The target is the cytoskeleton protein RodZ from an unclassified Candidatus Accumulibacter: MLAPPGPSAAAAPANPAGAVVQSPGGQSQGAATINTPPAAVGDTLRLRFAEAAWIEVLDGRGEVLSTGFKPASSQQEITGQPPFSLVVGNARNVTVEYKGKTIDLESHTSKGVARLTVK

The starting design is a 69-residue minibinder: GSPTTTNYKFESEDYVIFIEIVEEDGILNVTGMIFADNGKVVKLEFEASSDKDVDEVAEEAKEILKKAL

Predicted complex (target, then binder):
């Protein structure tokens, strides 16, 4: 029998930024390093934050993969199923890479907030 | 346990506000930004006691940001 869904819903709001990345050693840098959460399956978005910025990332399953403010001089890797829905506050100071390419945020930005789909 | 995070997004015709409140160790760490039509951006960051209602703290942060425009 398939395992019933665990209590993931109850914990999801508390897992912004993949707490696993905040685990031991090398937390900062590299916090966006290879140590993605276990069982992560899909494509990877890489975000770099020159200044503090807001992000909201949903994947094609409708799951919220990341939400909230990210510190200046930081980066995050987010894994999920495309297409991704992104909202980026302070977008001019954020770089998004997907499949080895830099994603154009500027053409999707109004009031400094970018809203786009990445697939 | 783990820190508890609550996120708010308030939108209107004139602005977009993002607020994040992280509760950890008896403290609410509040971060907010407002983006307005004139390109103005205001950032807000402060701490509050975890005894306070998170929704009320978020409303306070929202009003502060709106007044800063």
């Amino acid at each position: 029998m398939l395992a019933p869904p665990g209590p993931s819903a109850a914990a999801a709001p508390a897992n912004p930024a993949g707490a696993v990345v905040q685990s031991p050693g090398g937390q900062s840098q590299g916090a966006a390093t290879i140590n993605t959460p276990p069982a992560a399956v899909g494509d990877t978005l890489r975000l770099r934050f020159a200044e503090a910025a807001w992000i909201e990332v949903l994947d094609g399953r409708g799951e919220v993969l990341s939400t909230g403010f990210k510190p200046a001089s930081s980066q995050q890797e987010i894994t999920g199923q495309p297409p991704f829905s992104l909202v980026v506050g302070n977008a001019r100071n954020v770089t998004v890479e997907y499949k080895g390419k830099t994603i154009d945020l500027e053409s999707h930005t109004s009031k400094g907030v970018a809203r786009l789909t990445v697939k | 346990g783990s820190p508890t995070t609550t996120n708010y997004k308030f939108e209107s015709e004139d602005y977009v506000i993002f607020i994040e409140i992280v509760e950890e160790d008896g403290i609410l760490n509040v971060t907010g930004m407002i983006f307005a039509d004139n390109g103005k951006v205001v950032k807000l960051e402060f701490e509050a006691s975890s005894d306070k209602d998170v929704d009320e703290v978020a409303e306070e942060a929202k009003e502060i940001l709106k007044k800063a425009l």

The site on RodZ combines two aromatic residues, Trp54 and Phe69, with a patch around Gly89, Asn90 and Val113. Initially, the binder's Phe18 spans both regions, Glu20, Thr31 and Met33 lean on Phe69, and Phe35 covers the patch. Binder residues Lys9, Glu11 and Asp37 form salt bridges with the target's Glu56, Arg115 and Lys111, respectively.

All structures and binding outcomes here come from computer prediction, with nothing measured at the bench. Edits always refer to the binder, and each mutant is built on, and compared with, the best design so far.

## Mutant 1: positions 18 and 35

Is the binder predicted to bind better or worse after p.Phe18Leu + p.Phe35Arg?

Result: Far worse, and the starting design stays. The mutant has no reliable placement on the target. Two rings go at once: Phe18, which touches the target's Trp54, Phe69, Val87, Gly89 and Val113, and Phe35, which covers Gly89, Asn90, Gly112 and Val113. Leucine offers less surface and arginine brings charge to an uncharged patch, so either could be responsible.

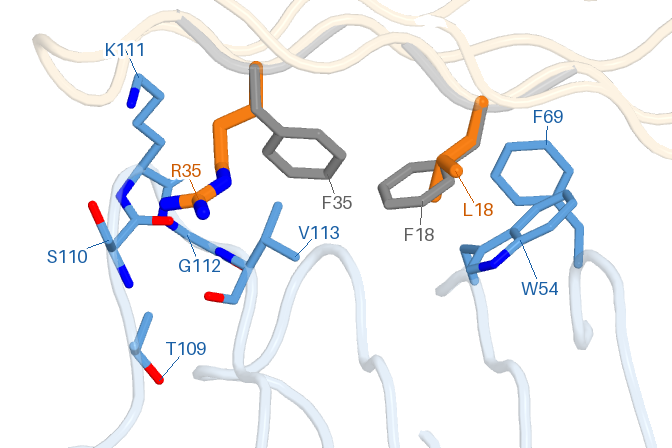
The p.Phe18Leu + p.Phe35Arg mutant is laid onto the earlier pose near target Trp54, Phe69 and Val113, with old side chains gray, new ones orange and target residues blue. Only one of the repeated predictions is pictured each time, with dashes for its possible hydrogen bonds; some don't hold up in repeat predictions, and the text doesn't count them.

## Mutant 2: positions 32 and 37

Does p.Gly32Asn + p.Asp37Leu reduce the binder's predicted affinity?

Result: Yes, greatly, so we drop it. No dependable pose emerges. Leucine cannot reproduce the salt bridge from the binder's loop residue Asp37 to target Lys111. Gly32, in the binder's third strand, only grazes target Phe69, but there may be no room there for a side chain.

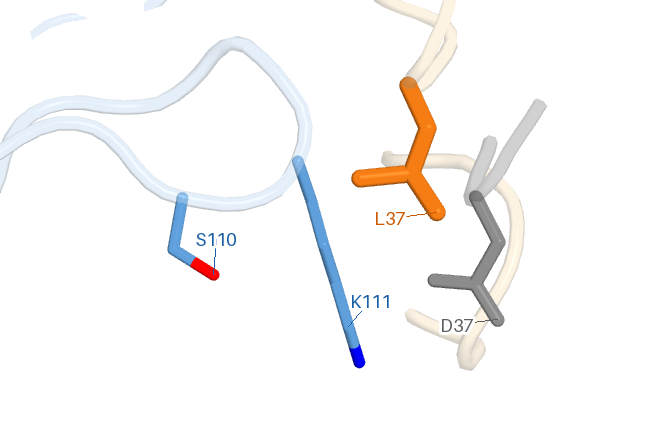
The edit p.Asp37Leu is shown beside target Ser110 and Lys111.

## Mutant 3: positions 5 and 32

How is modelled binding affected by p.Thr5Ile + p.Gly32Phe?

Result: Very negatively, and neither edit is kept. Again the binder finds no convincing position. Its Thr5 has no consistent target contact and Gly32 hardly any, so lost contacts explain little. Both replacements of Gly32 accompany large losses, which hints that the binder's own fold needs glycine, though neither is tested alone.

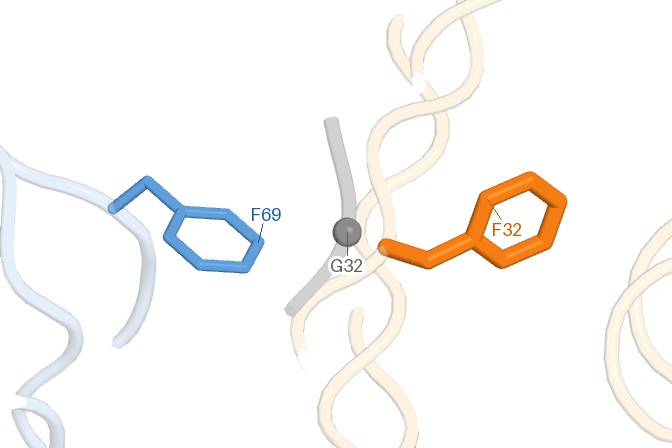
The edit p.Gly32Phe is shown near target Phe69.

## Mutant 4: positions 20 and 33

Going by the prediction, should p.Glu20Trp + p.Met33Ile enter the affinity-maturation round?

Result: No; it seems to undermine binding severely. The binder's Glu20 and Met33 both rest on target Phe69, and Met33 also reaches Asn90. Bulky tryptophan and branched isoleucine may fit there less readily than the flexible originals, but the pose is too uncertain to tell.

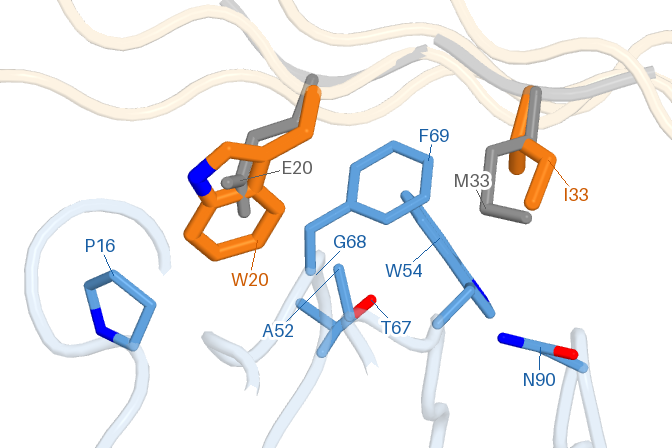
The p.Glu20Trp + p.Met33Ile mutant is laid onto the earlier pose near target Trp54, Phe69 and Asn90.

## Mutant 5: positions 18 and 20

Would we expect better or worse binding after p.Phe18Glu + p.Glu20Asp?

Result: Much worse, apparently, so the starting design remains. No trustworthy complex forms. Glutamate replaces the binder's central ring with a charge facing target Trp54, Phe69 and Val113, where shedding water is probably costly. Aspartate also shortens the side chain that reaches Phe69 from position 20.

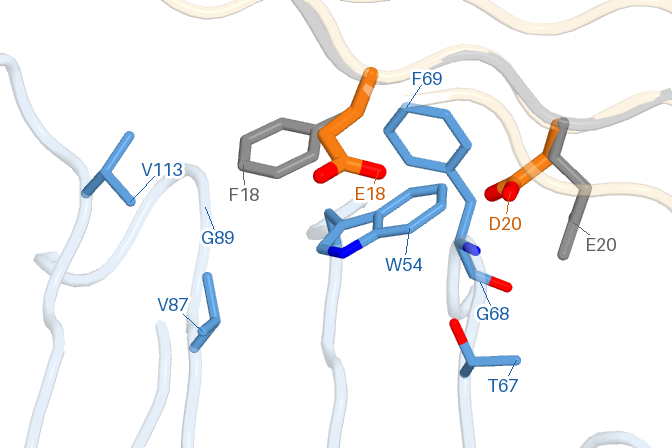
The p.Phe18Glu + p.Glu20Asp mutant is laid onto the earlier pose near target Trp54, Phe69 and Val113.

## Mutant 6: positions 7 and 20

Does p.Asn7Phe + p.Glu20Gln lower the computed affinity?

Result: No, it raises it greatly, and this becomes the best design so far. In the binder's first strand, Asn7 only brushes target Trp54, Thr67 and Gly68, whereas Phe7 lies against all three. Gln20 keeps the contact with target Phe69 and adds a hydrogen bond to its backbone; an amide can donate such a bond, which a charged carboxylate cannot. The binder shifts, its Met33 gaining target Ala52 and its Asp37 no longer packing against Lys111. Both edits plausibly contribute.

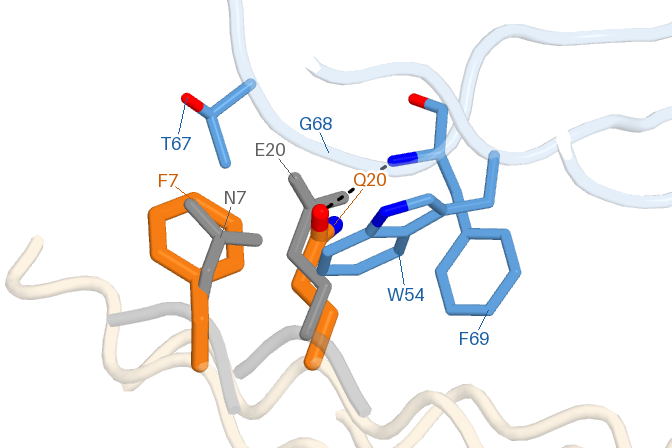
The edits p.Asn7Phe + p.Glu20Gln are shown with target Trp54, Thr67, Gly68 and Phe69.

## Mutant 7: positions 16 and 20

What does p.Val16Leu + p.Gln20Ser do to predicted binding?

Result: It weakens it sharply, and we keep mutant 6. The binder's Leu16 meets target Val113 just as valine does. Ser20 still touches target Phe69 but loses the backbone hydrogen bond, probably because it is too short. That is the clearest loss, although the larger leucine may also contribute as the pose moves.

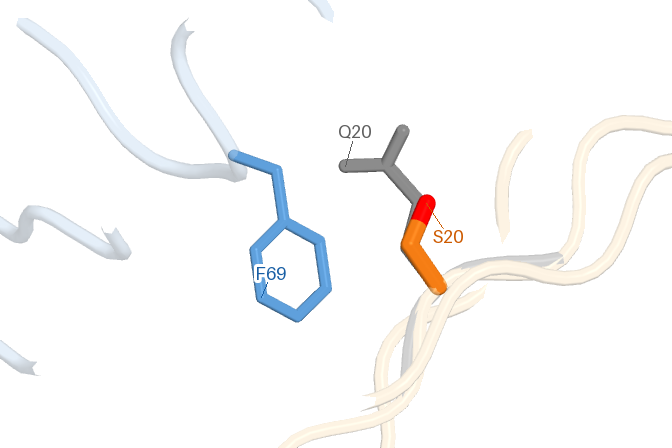
The edit p.Gln20Ser is shown at target Phe69, with the old binder laid onto the new pose.

## Mutant 8: positions 18 and 43

Does p.Phe18Leu + p.Lys43Arg merit a place in affinity maturation?

Result: No; predicted binding falls steeply. The binder's Phe18 touches target Trp54, Phe69 and Val113, but in the shifted complex Leu18 retains only Trp54. Arg43, in the fourth strand, keeps lysine's charge yet loses its salt bridge to target Glu51. Together with mutants 1 and 5, this suggests that position 18 needs a broad ring to span the site.

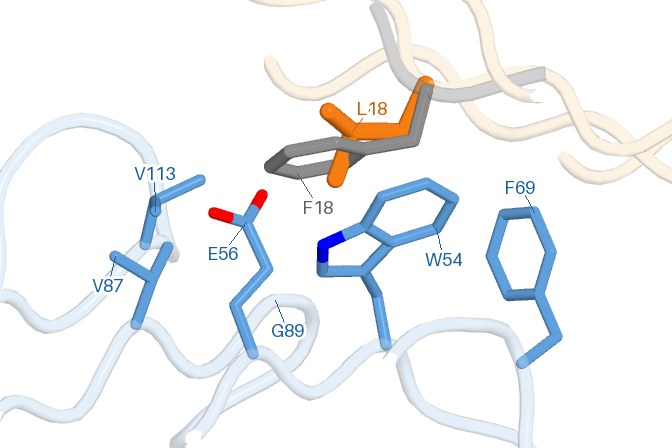
The edit p.Phe18Leu is shown among target Trp54, Phe69, Val87 and Val113.

## Mutant 9: positions 7 and 19

Is modelled binding better or worse after p.Phe7Asn + p.Ile19Ser?

Result: Far worse, so mutant 6 stands. Back at asparagine, binder position 7 holds target Trp54 but lets go of Thr67 and Gly68. The pose changes, costing Gln20 its hydrogen bond and Asp37 and Lys43 their salt bridges, although Ser12 gains a backbone bond to target Lys111. Position 19 scarcely meets the target in either form, so serine might instead weaken the binder's core.

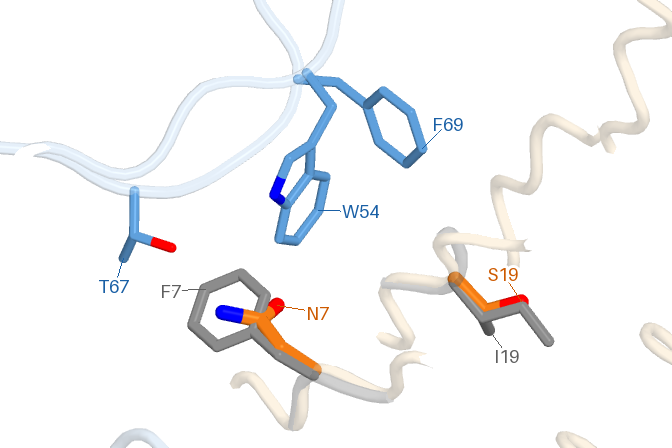
The edits p.Phe7Asn + p.Ile19Ser are shown near target Trp54, Thr67 and Phe69, with the old binder laid onto the new pose.

## Mutant 10: positions 14 and 35

Is p.Asp14Met + p.Phe35Trp expected to reduce affinity?

Result: Yes, by a wide margin, and it is set aside. The binder's Trp35 touches the same target residues as Phe35: Gly89, Asn90, Lys111, Gly112 and Val113. Loop position 14 stays at the fringe of Lys111. However, the binder moves, separating its Met33 from target Ala52 and breaking the Asp37 salt bridge. The larger ring may be wedging the surfaces apart.

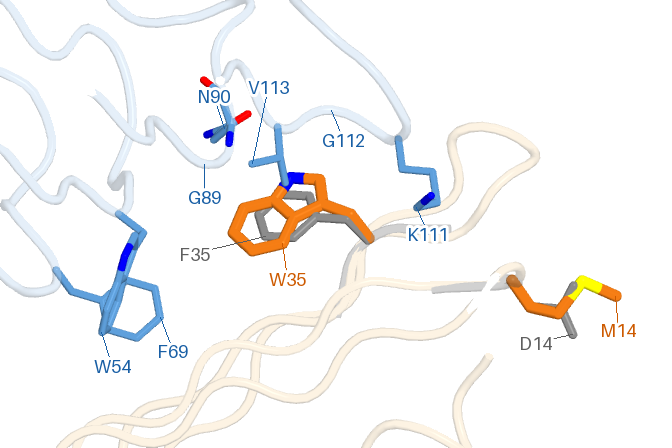
The edits p.Asp14Met + p.Phe35Trp are shown near target Asn90, Lys111 and Val113, with the old binder laid onto the new pose.

## Mutant 11: positions 36 and 37

How does computed binding respond to p.Ala36Phe + p.Asp37Glu?

Result: It hardly changes, so we continue with mutant 6. The binder's Glu37 preserves the salt bridge to target Lys111 and also packs against it, while Phe36, like alanine, only skims that residue. The pose adjusts and binder Lys43 loses its pairing with target Glu51. Either acid appears workable at position 37.

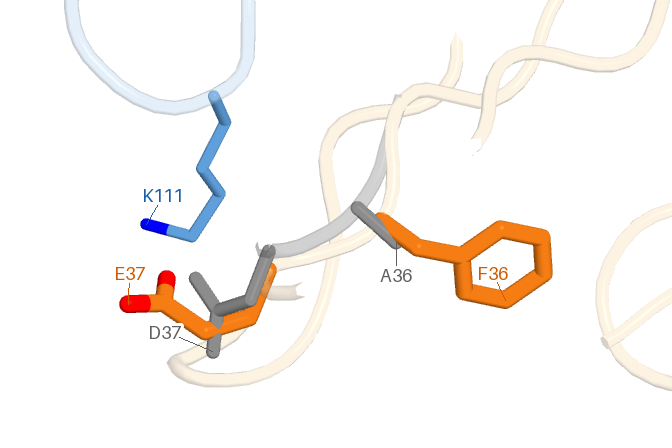
The edits p.Ala36Phe + p.Asp37Glu are shown beside target Lys111, with the old binder laid onto the new pose.

## Mutant 12: positions 11 and 19

Should p.Glu11Trp + p.Ile19Met advance to affinity maturation?

Result: No; it is predicted to weaken binding. The binder's Glu11 pairs with target Arg115, and tryptophan trades that salt bridge for contact with Pro7, near the target's N-terminus. Met19 remains marginal to the interface. As the binder shifts, Val16 leaves target Val113 and Lys43 leaves Glu51. The new proline contact seems a poor exchange.

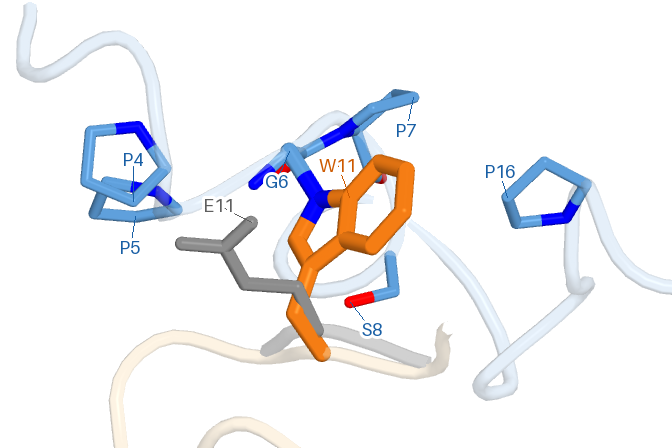
The edit p.Glu11Trp is shown near target Pro7 and its neighbours, with the old binder laid onto the new pose.

## Mutant 13: positions 35 and 36

Would predicted binding be better or worse after p.Phe35Met + p.Ala36Gln?

Result: Better, making this the best design so far. The binder's Met35 still covers target Gly89, Asn90, Gly112 and Val113 but releases Lys111, while Gln36 touches that loop only lightly. Target Lys111 loses its salt bridge with binder Asp37, gaining one with Glu11 and a backbone hydrogen bond with Ser12. Slim, flexible methionine may let the loop settle against the binder's first strand.

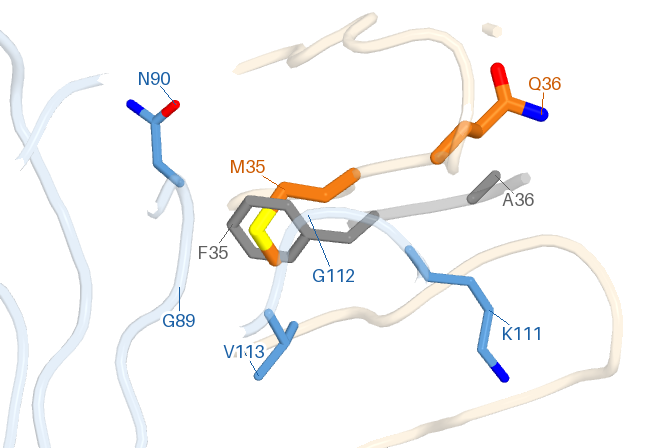
The edits p.Phe35Met + p.Ala36Gln are shown with target Gly89, Asn90, Lys111, Gly112 and Val113.

## Mutant 14: positions 7 and 35

Does p.Phe7Asn + p.Met35Phe cost the binder any predicted affinity?

Result: Yes, a great deal, and mutant 13 stays. The binder's Asn7 again gives up target Thr67 and Gly68, and Phe35 misses Gly112. Binder Phe18 gains target Val87, but Met33 and Val41 both lose Asn90. As in mutant 9, Gln20 loses its hydrogen bond, suggesting that Phe7 helps hold it in place.

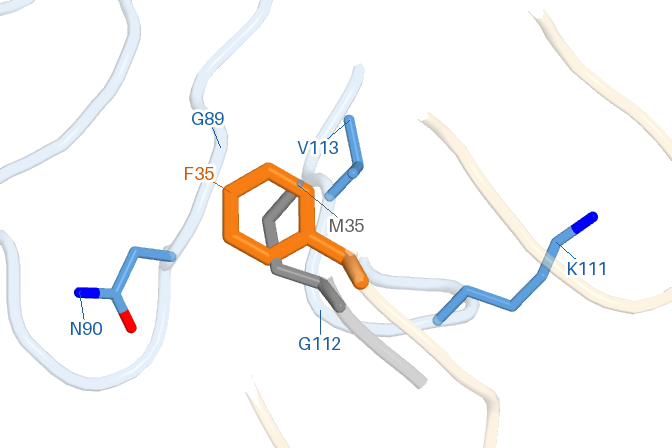
The edit p.Met35Phe is shown with target Gly89, Asn90, Gly112 and Val113.

## Mutant 15: positions 13 and 29

What effect does p.Glu13Lys + p.Asn29Ser have on modelled binding?

Result: Essentially none, and we retain mutant 13. The binder's loop position 13 merely grazes target Lys111 with either charge, and position 29 makes no lasting contact. As in mutant 11, the salt bridge from binder Lys43 to target Glu51 disappears without evident cost, so it is probably dispensable.

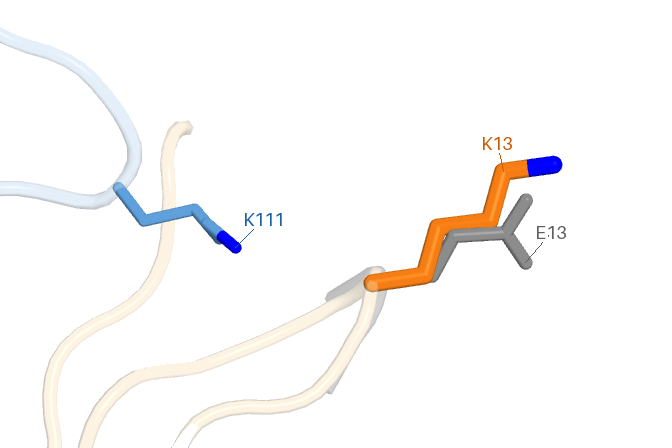
The edit p.Glu13Lys is shown beside target Lys111.

## Mutant 16: positions 13 and 35

Would the prediction send p.Glu13Lys + p.Met35Phe into affinity maturation?

Result: No; it appears to damage binding badly. The binder's Phe35 again misses target Gly112, and the pose shifts. Lys13 gains a backbone hydrogen bond to target Lys111, but Glu11 and Ser12 lose their hold on it. Since Lys13 is tolerated in mutant 15, the loss most likely comes from replacing Met35.

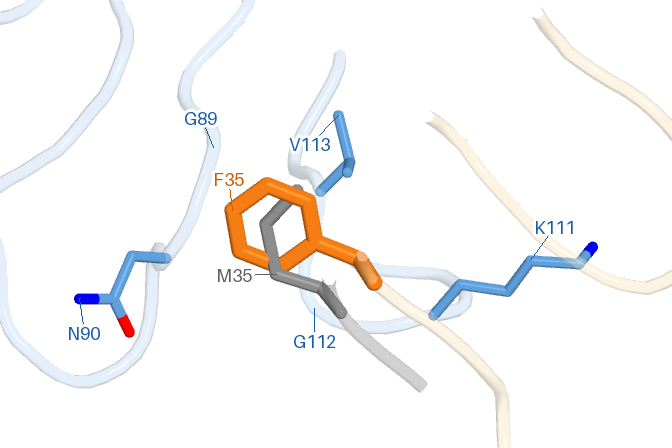
The edit p.Met35Phe is shown with target Gly89, Asn90, Lys111, Gly112 and Val113.

## What this target wants

The best design overall is mutant 13, which carries p.Asn7Phe + p.Glu20Gln + p.Phe35Met + p.Ala36Gln: GSPTTTFYKFESEDYVIFIQIVEEDGILNVTGMIMQDNGKVVKLEFEASSDKDVDEVAEEAKEILKKAL

Its interface is modelled with confidence, and it is predicted to bind far better than the starting design.

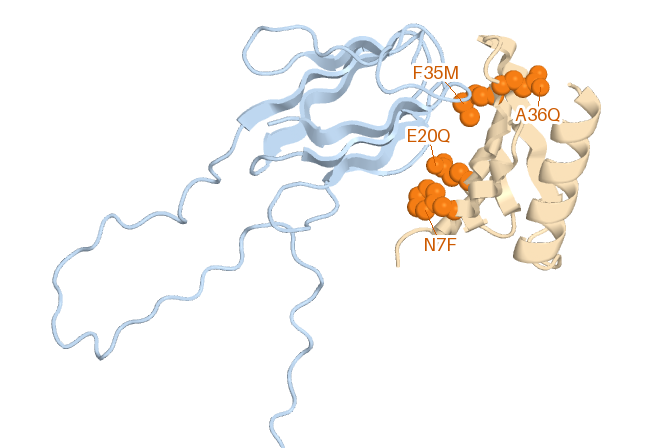
The whole final complex shows the target in pale blue and the binder in pale orange, with side chains that differ from the start as orange spheres.

The predictions favor aromatic rings at binder positions 7 and 18: Phe7 against target Trp54, Thr67 and Gly68, and Phe18 spanning Trp54, Phe69 and Val113. They favor glutamine at 20, long enough to hydrogen-bond to the Phe69 backbone, with Met33 packing nearby. Over the target's Gly89, Asn90, Gly112 and Val113, flexible methionine at binder position 35 is preferred to a ring.

Around this core, the best design pairs its Glu11 with target Lys111 and Arg115, and its Lys9 with Glu56. Binder positions 13, 29 and 36 look permissive. The predictions argue against shrinking or charging position 18, shortening 20, putting bulk or charge at 35, removing the acid at 11 or replacing Gly32, though each warning rests on edits made in pairs.